The surface we're looking at today is mostly beta sheet, with a helix running alongside. It belongs to an HPF/RaiA family ribosome-associated protein from a Planctomycetota bacterium, and a minibinder of 83 residues was modelled against it.

The target sequence: MQITIHGHLVPIPASLAQYARHRLSQALGKHAHHISRVTLRLVQTVQNRIPHWVCVLDLGRSGTVIVRSTIDERLAACAEIADRAAASVAHRLYRPAAPSGRVHSTIQPPQHVRTIT

The starting binder: MSKREREALRVMLTIYRDRVAEEAEPDEDVIVITPEEQAEASEEFRRIISRMPDETIDSILERYASGLYDQDEIWEEFERANQ

Modelled complex:
Amino acid sequence: MQITIHGHLVPIPASLAQYARHRLSQALGKHAHHISRVTLRLVQTVQNRIPHWVCVLDLGRSGTVIVRSTIDERLAACAEIADRAAASVAHRLYRPAAPSGRVHSTIQPPQHVRTIT
Amino acid sequence: MSKREREALRVMLTIYRDRVAEEAEPDEDVIVITPEEQAEASEEFRRIISRMPDETIDSILERYASGLYDQDEIWEEFERANQ
């Protein structure tokens, strides 16, 4: 299980990154063989000054789980992310098939048509 | 499908997951990409990659392997190949 921690527009102190890595490893450790990669990002947009955490968990054949948190306090946000990620991953592992086989992805390669021919 | 094309598919699926995360509403705490949705995206990317010039595939792989990539630039190049 590879864990990558990255800040975008918001610096992440080394101590915070180390705490987040520890919490993710602790919470996800028993699922580690089902998780290929964990990416944790701290994101702040120009429009919204409140930063938020985004955690992407690649479960291979079980799909992908993405967990977010907008808690202001950074240690609490990391703890919530780790706990929510562990719960969500466990839920996916107990239910390997989607409840609806007709779930259609709305995400597809962009379709850009230039109006100048 | 060549080894080069399989690697490009892996890169595009990684970028796809990152874009789903970035496009989600701020109040969405958990987002799941089901195996079915991931398979559908994978199949579409395979079709697009099969039409790509080798030069375009190599460009994507080089930028991704460098670790200094802008996912929007890679996605836009992928979009152009879908035209």

All the structures and binding effects I'll describe were computed, and none was measured.

At the start, the binder's first helix lay over target Val56, Thr64 and Ile66. A short binder strand paired with the target strand containing Thr64 and Ile66, and the loop leading into it met target Arg68. Target Arg84 and Arg92, on the helix, flanked the site. Every change was made in the binder, on the best design so far.

## Step 1: Glu25Gln and Phe78Lys

We began with two changes, Glu25Gln in the loop and Phe78Lys in the fourth helix. Glu25 made a backbone hydrogen bond to target Arg68, and Phe78 rested on target Pro109. In terms of predicted binding, the pair was neither a gain nor a loss.

The binder shifted, Gln25 kept the backbone bond, and Lys78 only grazed target Ile107. Apparently neither the charge nor the ring was essential. We stayed with the starting design.

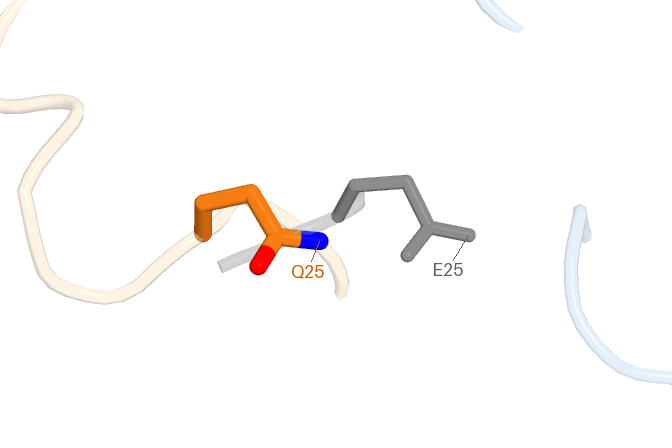
Glu25Gln, with the old binder laid onto the new pose, the old side chain gray and the new one orange; target residues, blue in these close-ups, are too distant to appear here. Throughout, dashed lines are the polar contacts of just the one model drawn; the text follows the consensus of the predictions, so the two can differ.

## Step 2: Gln38Tyr

Gln38, in the second helix, hydrogen-bonded to target Thr64 and the backbone of target Gly60. Once Gln38Tyr was introduced, the binder was predicted to hold the target more loosely.

The complex could not be placed with confidence, so I have no new contacts to offer. A rigid ring may have been unable to replace the flexible amide. Gln38 stayed.

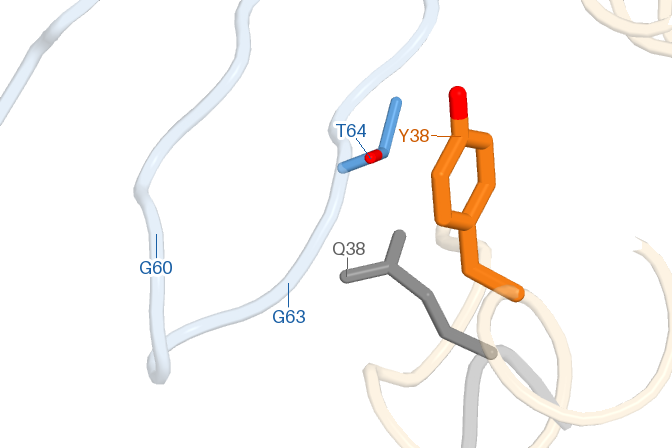
Gln38Tyr beside target Gly60, Gly63 and Thr64.

## Step 3: Glu40Ala

Glu40, also in the second helix, had no consistent partner on the target. If I had to sum up the prediction for Glu40Ala in a word, it'd be neutral.

Ala40 brushed target His104, and binder Glu37 lost touch with target Val103. These peripheral contacts seemed to matter little, and the change was not kept.

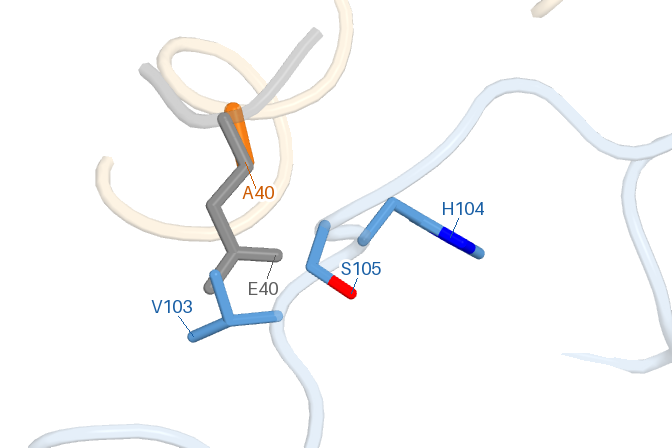
Glu40Ala near target Val103, His104 and Ser105.

## Step 4: Glu22Leu

Glu22, in the first helix, likewise made no lasting contact with the target. On this prediction, Glu22Leu would make binding stronger.

Leu22 settled against target His52, and the binder moved. Binder Thr14, Asp18 and Val30 picked up target Arg41, Val43 and Ser88, respectively. In exchange, binder Arg17 lost its salt bridge to target Asp58 and its packing against Thr64, while binder Ile31 left target Arg68. Leucine is easier to bury than a charged glutamate, which probably helped the helix lie along the sheet. This became the best design so far.

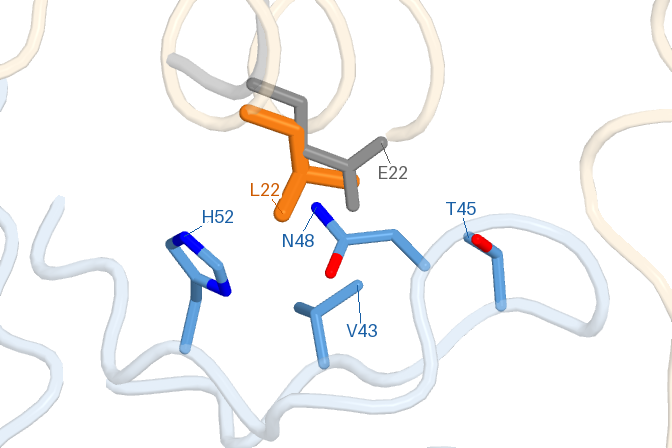
Glu22Leu, with the old binder laid onto the new pose, among target Val43, Thr45, Asn48 and His52.

## Step 5: Ile31Lys

Ile31, in the binder's strand, met target Ile66 twice over, through backbone pairing and side-chain packing. Computationally, the binder carrying Ile31Lys compared very unfavorably with the best design so far.

In a shifted complex, Lys31 kept the backbone bond but lost the packing. I'd infer that target Ile66 needed nonpolar cover, and a positive charge near target Arg68 may have added to the cost. We kept Ile31.

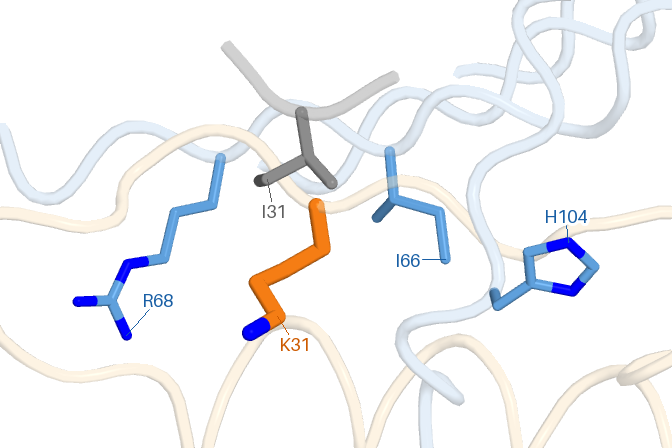
Ile31Lys with target Ile66, Arg68 and His104.

## Step 6: Glu25Pro

Back in the loop, Glu25 still offered its backbone to target Arg68. For the Glu25Pro variant, predicted binding persisted about unchanged.

Pro25 made the same bond. Proline lacks a backbone NH but retains the carbonyl, which is what an arginine would be expected to use. The change was not carried forward.

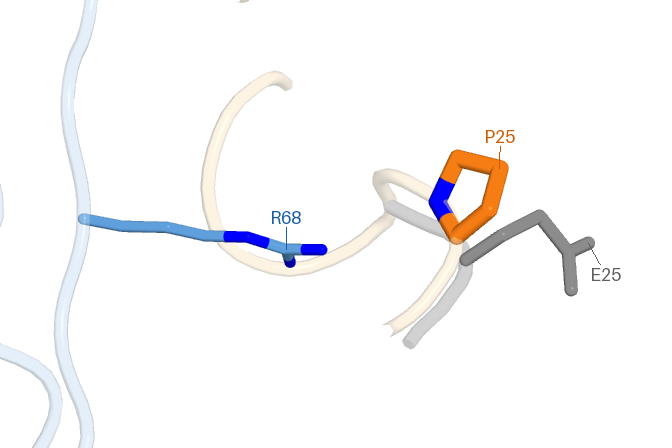
Glu25Pro next to target Arg68.

## Step 7: Gln71Asn

Gln71, in the fourth helix, leaned against target His8, and Gln71Asn shortened it by one carbon. In terms of predicted binding, this was a move backward.

Asn71 still touched His8, but the binder repositioned. Binder Leu22 gained target Val43, binder Phe45 and Trp75 reached target Pro109, and binder Pro35 lost target Ser62. Those contacts don't explain the decline. Gln71 remained.

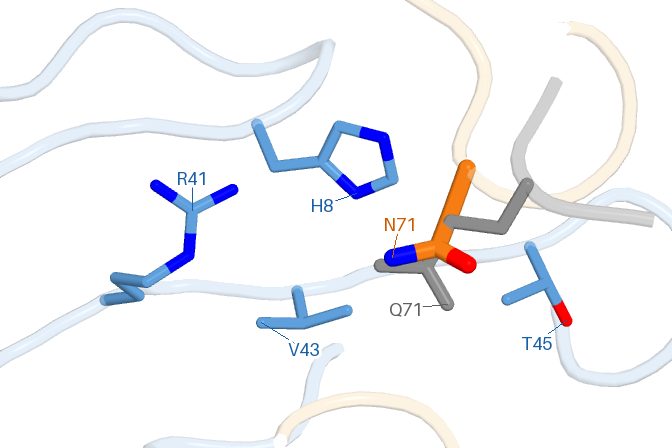
Gln71Asn with target His8, Arg41, Val43 and Thr45.

## Step 8: Val32Gln

Val32, in the strand, lay against Arg92 of the target helix. With Val32Gln in place, the binder was predicted to bind much as before.

Gln32 preserved that packing, added a hydrogen bond to Arg92 and touched target Pro99. The backbone of binder Ile33 also bonded to Arg92. However, Ile33 lost target Ile66, and binder Ala24 lost its backbone bond to target Arg68. Gains and losses may have cancelled, and we kept valine.

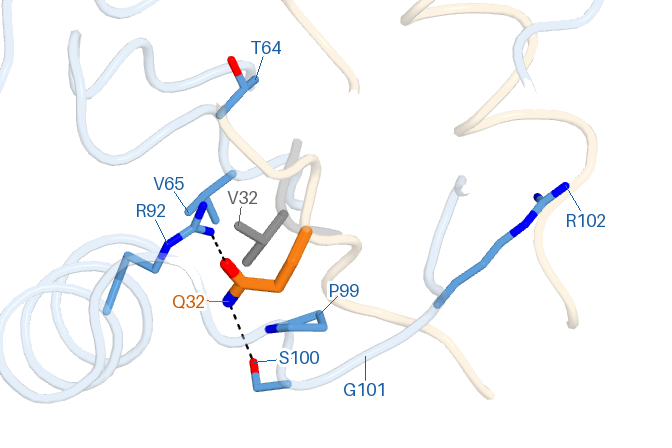
Val32Gln with target Thr64, Val65, Arg92 and Pro99 through Arg102.

## Step 9: Val30Phe and Glu79Arg

Next came Val30Phe in the strand, together with Glu79Arg in the fourth helix. Val30 touched target Arg84 and Ser88, while Glu79 had no regular partner. My one-word summary of this prediction would be neutral.

Phe30 spread across target Val65, Ser88 and His91, and Arg79 remained unengaged. As the binder shifted, its Glu28 and Asp29 lost their backbone bonds to target Arg68, and Asp29 came off target Arg84. The ring seemed to fit at the loop's expense. Neither change was kept.

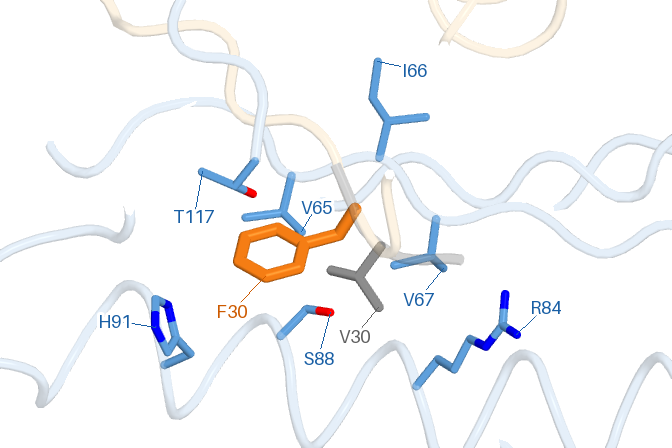
Val30Phe among target residues including Val65, Arg84, Ser88 and His91.

## Step 10: Ile31Tyr and Ile33Val

Ile31Tyr and Ile33Val both fell in the strand. The two isoleucines pressed on target Ile66, and their backbones paired with target Ile66 and Thr64, respectively. On this prediction, the combination would make binding far weaker.

No reliable arrangement of the complex emerged. Adding a hydroxyl while trimming a neighbor may have spoiled the cover over Ile66, but I can't assign the blame to either change. Both were dropped.

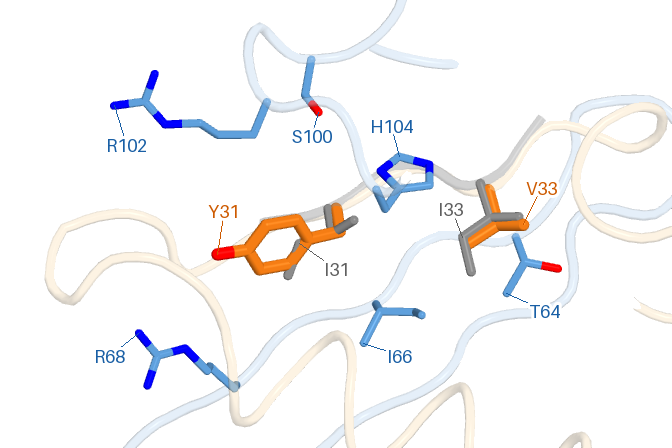
Ile31Tyr and Ile33Val with target residues including Thr64, Ile66 and Arg68.

## Step 11: Glu25Asp

Glu25Asp shortened the side chain at a loop position whose backbone bonded to target Arg68. Computationally, this binder bound comparably to the best design so far.

Asp25 retained the bond. With a shift of the binder, its Arg19 reached target Pro110 and its Ile31 regained target Arg68, while its Asp29 let go of target Arg68 and Arg84. Glutamine, proline and aspartate had now all been tolerated at position 25, suggesting that the backbone did the work. Glu25 stayed.

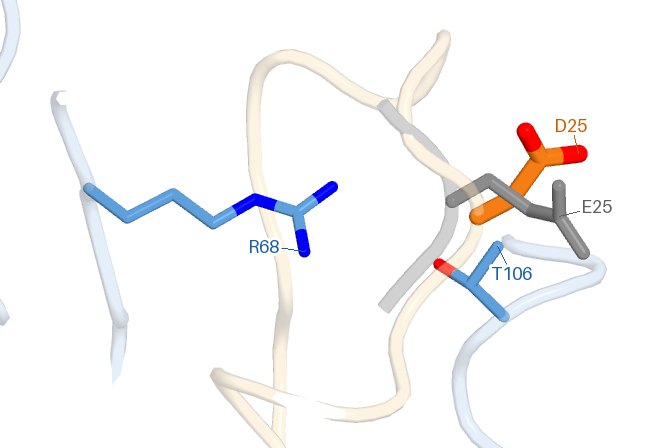
Glu25Asp, with the old binder laid onto the new pose, near target Arg68 and Thr106.

## Step 12: Thr14Ser and Ala21Thr

Thr14Ser and Ala21Thr altered the first helix. Thr14 touched target Arg41, and Ala21 sat against target Val54 with a backbone bond to target Arg68. For this variant, predicted binding deteriorated sharply.

The binder's placement became uncertain. A branched threonine could have crowded the space that alanine occupied, or serine could have given up useful packing, and this step couldn't separate the two. We kept neither.

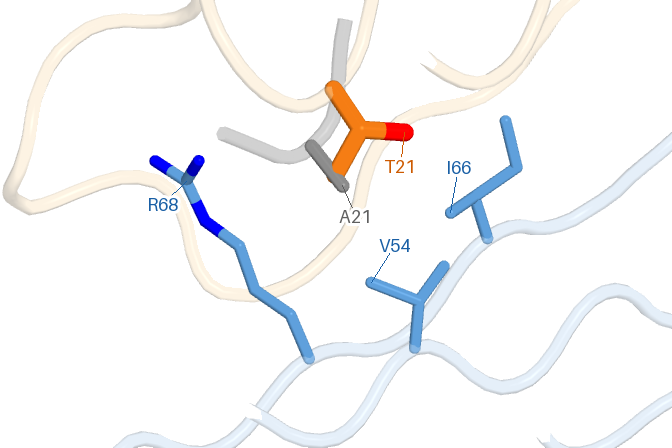
Ala21Thr facing target Val54, Ile66 and Arg68.

## Step 13: Ile31Trp

Ile31Trp put the largest side chain on the strand position that paired with and covered target Ile66. In terms of predicted binding, it was an improvement over the best design so far.

Trp31 kept both interactions and extended to target Arg68 and His112. The binder adjusted, with its Tyr16 touching and hydrogen-bonding to target Gln108, and its Ala21 settling against target Arg68. Binder Ala24 lost its bond to that arginine.

The broad indole probably covered Ile66 while giving the arginine a flat face to lie on. Aromatic character alone was no guarantee, as tyrosine had fared badly here, although alongside a second change. Trp31 joined Leu22 in the best design so far.

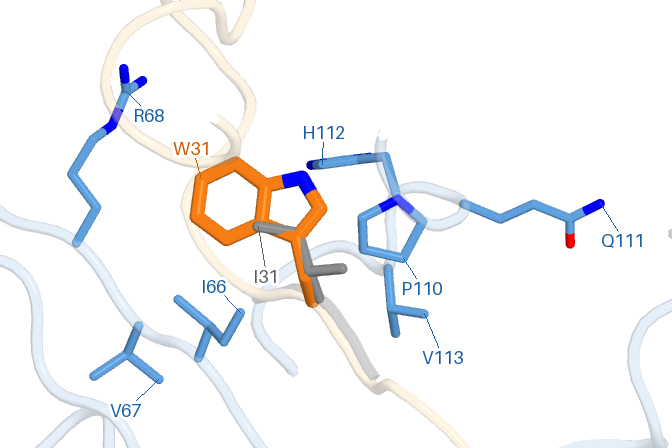
Ile31Trp with target Ile66, Val67, Arg68 and Pro110 through Val113.

## Step 14: Glu28Trp

Glu28, in the loop, made a backbone bond to target Arg68 and touched target His112. Once Glu28Trp was introduced, the modelled binder held the target less tightly.

Trp28 kept the bond and traded His112 for target His104, and binder Ala24 regained its bond to Arg68. The contacts give no clear cause, though losing a negative charge near an arginine could have mattered. Glu28 was retained.

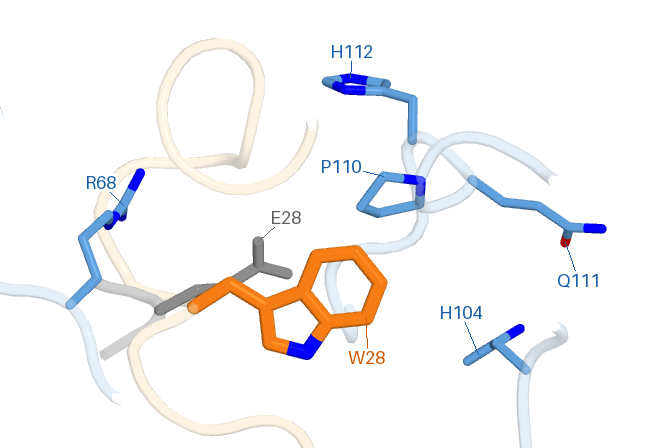
Glu28Trp with target Arg68, His104, Pro110, Gln111 and His112.

## Step 15: Asp29Glu

The next loop residue, Asp29, formed salt bridges with target Arg68 and Arg84, paired with the backbone of the first and rested against the second. If I had to sum up the prediction for Asp29Glu, it'd be much worse.

Glu29 kept everything except the salt bridge to Arg68. The charge was identical, so the extra carbon probably put the carboxylate out of position to serve both arginines. We stayed with Asp29.

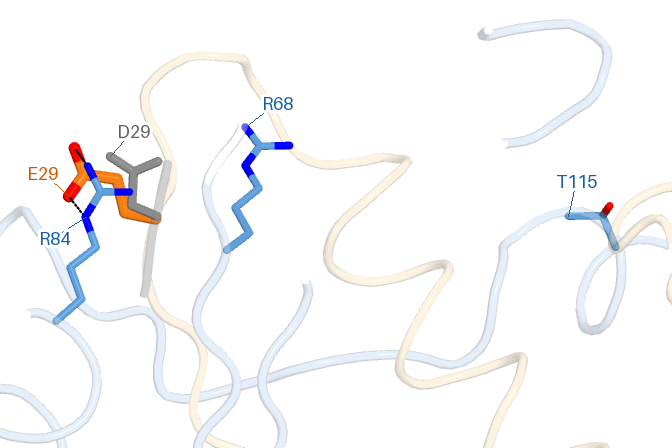
Asp29Glu with target Arg68, Arg84 and Thr115.

## Step 16: Pro26Tyr

Pro26 was another loop residue whose backbone bonded to target Arg68. On this prediction, Pro26Tyr would weaken binding greatly.

Tyr26 made only glancing contact with the arginine, and binder Ala21 lost its packing there too. Proline restricts the backbone, and it likely held the loop in a shape that suited Arg68. It stayed.

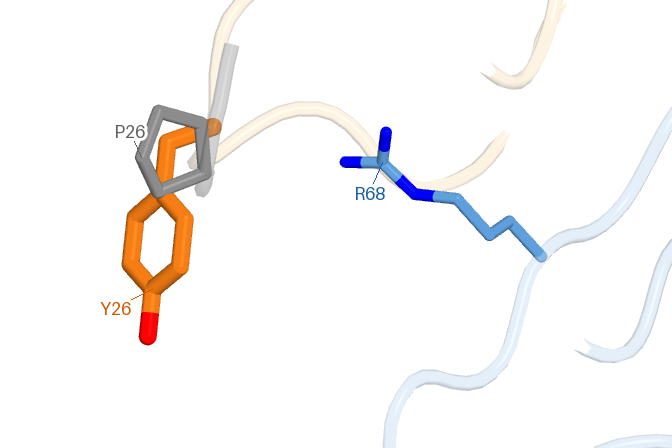
Pro26Tyr beside target Arg68.

## Step 17: Ser2Thr and Arg17His

Ser2Thr changed a residue near the binder's N-terminus with no stable target contact. Arg17His changed one in the first helix that lay across target Val56 and Ile66. Computationally, the binder carrying both compared favorably with the best design so far.

Thr2 remained unengaged, and His17 covered the same two residues. The binder shifted, bringing its Trp31 onto target Val67 and taking its Tyr16 away from target Gln108. Arg17 had already lost its salt bridge, so a compact, largely neutral ring may have suited this nonpolar patch better. That is only an inference, since neither change was tested alone. Both were carried forward.

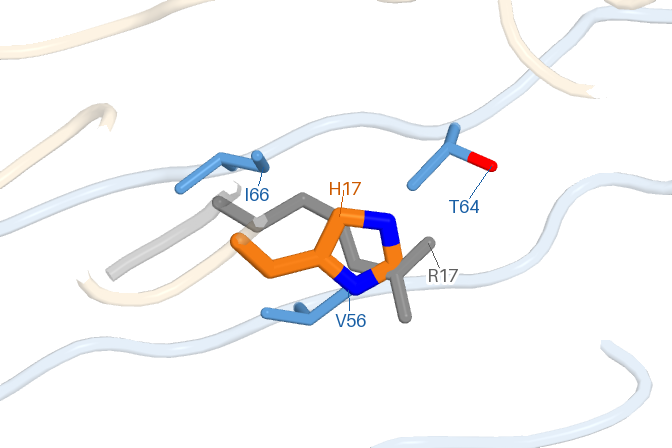
Arg17His over target Val56, Thr64 and Ile66.

## Step 18: Val32Asn

In the strand, Val32 still rested against target Arg92. For the Val32Asn variant, predicted binding fell off steeply.

Asn32 hydrogen-bonded to Arg92 without packing against it. The binder moved, its Val30 losing target Arg84 and its Trp31 losing target Val67. Glutamine, tolerated in an earlier design, had supplied both the bond and the packing, so polarity alone seems an unlikely culprit. Asparagine is shorter and less suited to strands, which may explain the difference. We kept Val32.

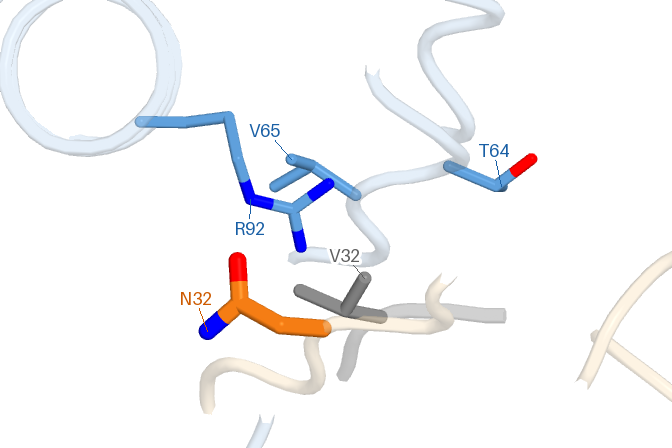
Val32Asn with target Thr64, Val65 and Arg92.

## What this target wants

The best design overall came from step 17 and carried Ser2Thr, Arg17His, Glu22Leu and Ile31Trp. Its interface was modelled with confidence, and it was predicted to bind far better than the starting design.

Its sequence: MTKREREALRVMLTIYHDRVALEAEPDEDVWVITPEEQAEASEEFRRIISRMPDETIDSILERYASGLYDQDEIWEEFERANQ

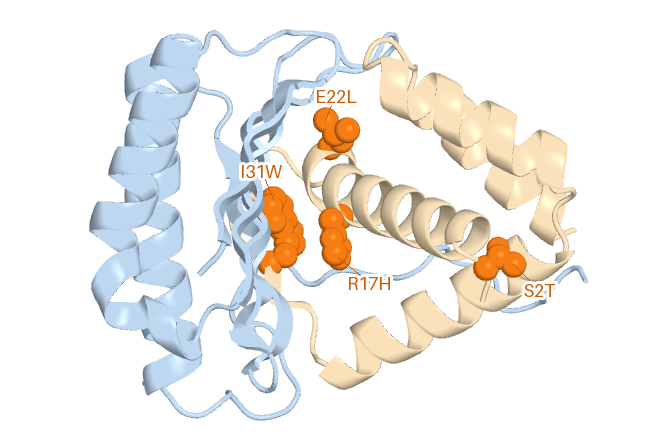
The whole final complex, with the target pale blue, the binder pale orange and the side chains that differ from the start as orange spheres.

So what should you take away? The predictions favor a binder strand paired with target Thr64 and Ile66, with broad, largely nonpolar cover over Ile66. Tryptophan served best at binder position 31, with Ile33 alongside, and position 32 seemed to need a side chain that could lie against target Arg92.

Along the first helix, they favor leucine at position 22, against target Val43 and His52. The best design also had a small Ala21 against target Val54 and His17 over target Val56, though neither was tested in isolation. Farther along the sheet, binder Tyr64 and Tyr69 hydrogen-bonded to target Arg41, and glutamine at binder position 71 was preferred to asparagine beside target His8.

Around target Arg68, the predictions favor a loop that presents its backbone, with proline at position 26, glutamate at 28 and aspartate at 29, the last also engaging target Arg84. The side chain at position 25 was comparatively free to vary.

They argue against lysine at binder position 31, asparagine at 32, a longer acid at 29, and bulky rings at 26, 28 or 38. Neither an added hydrogen bond nor a conserved charge ensured good predicted binding when the packing or the geometry was lost.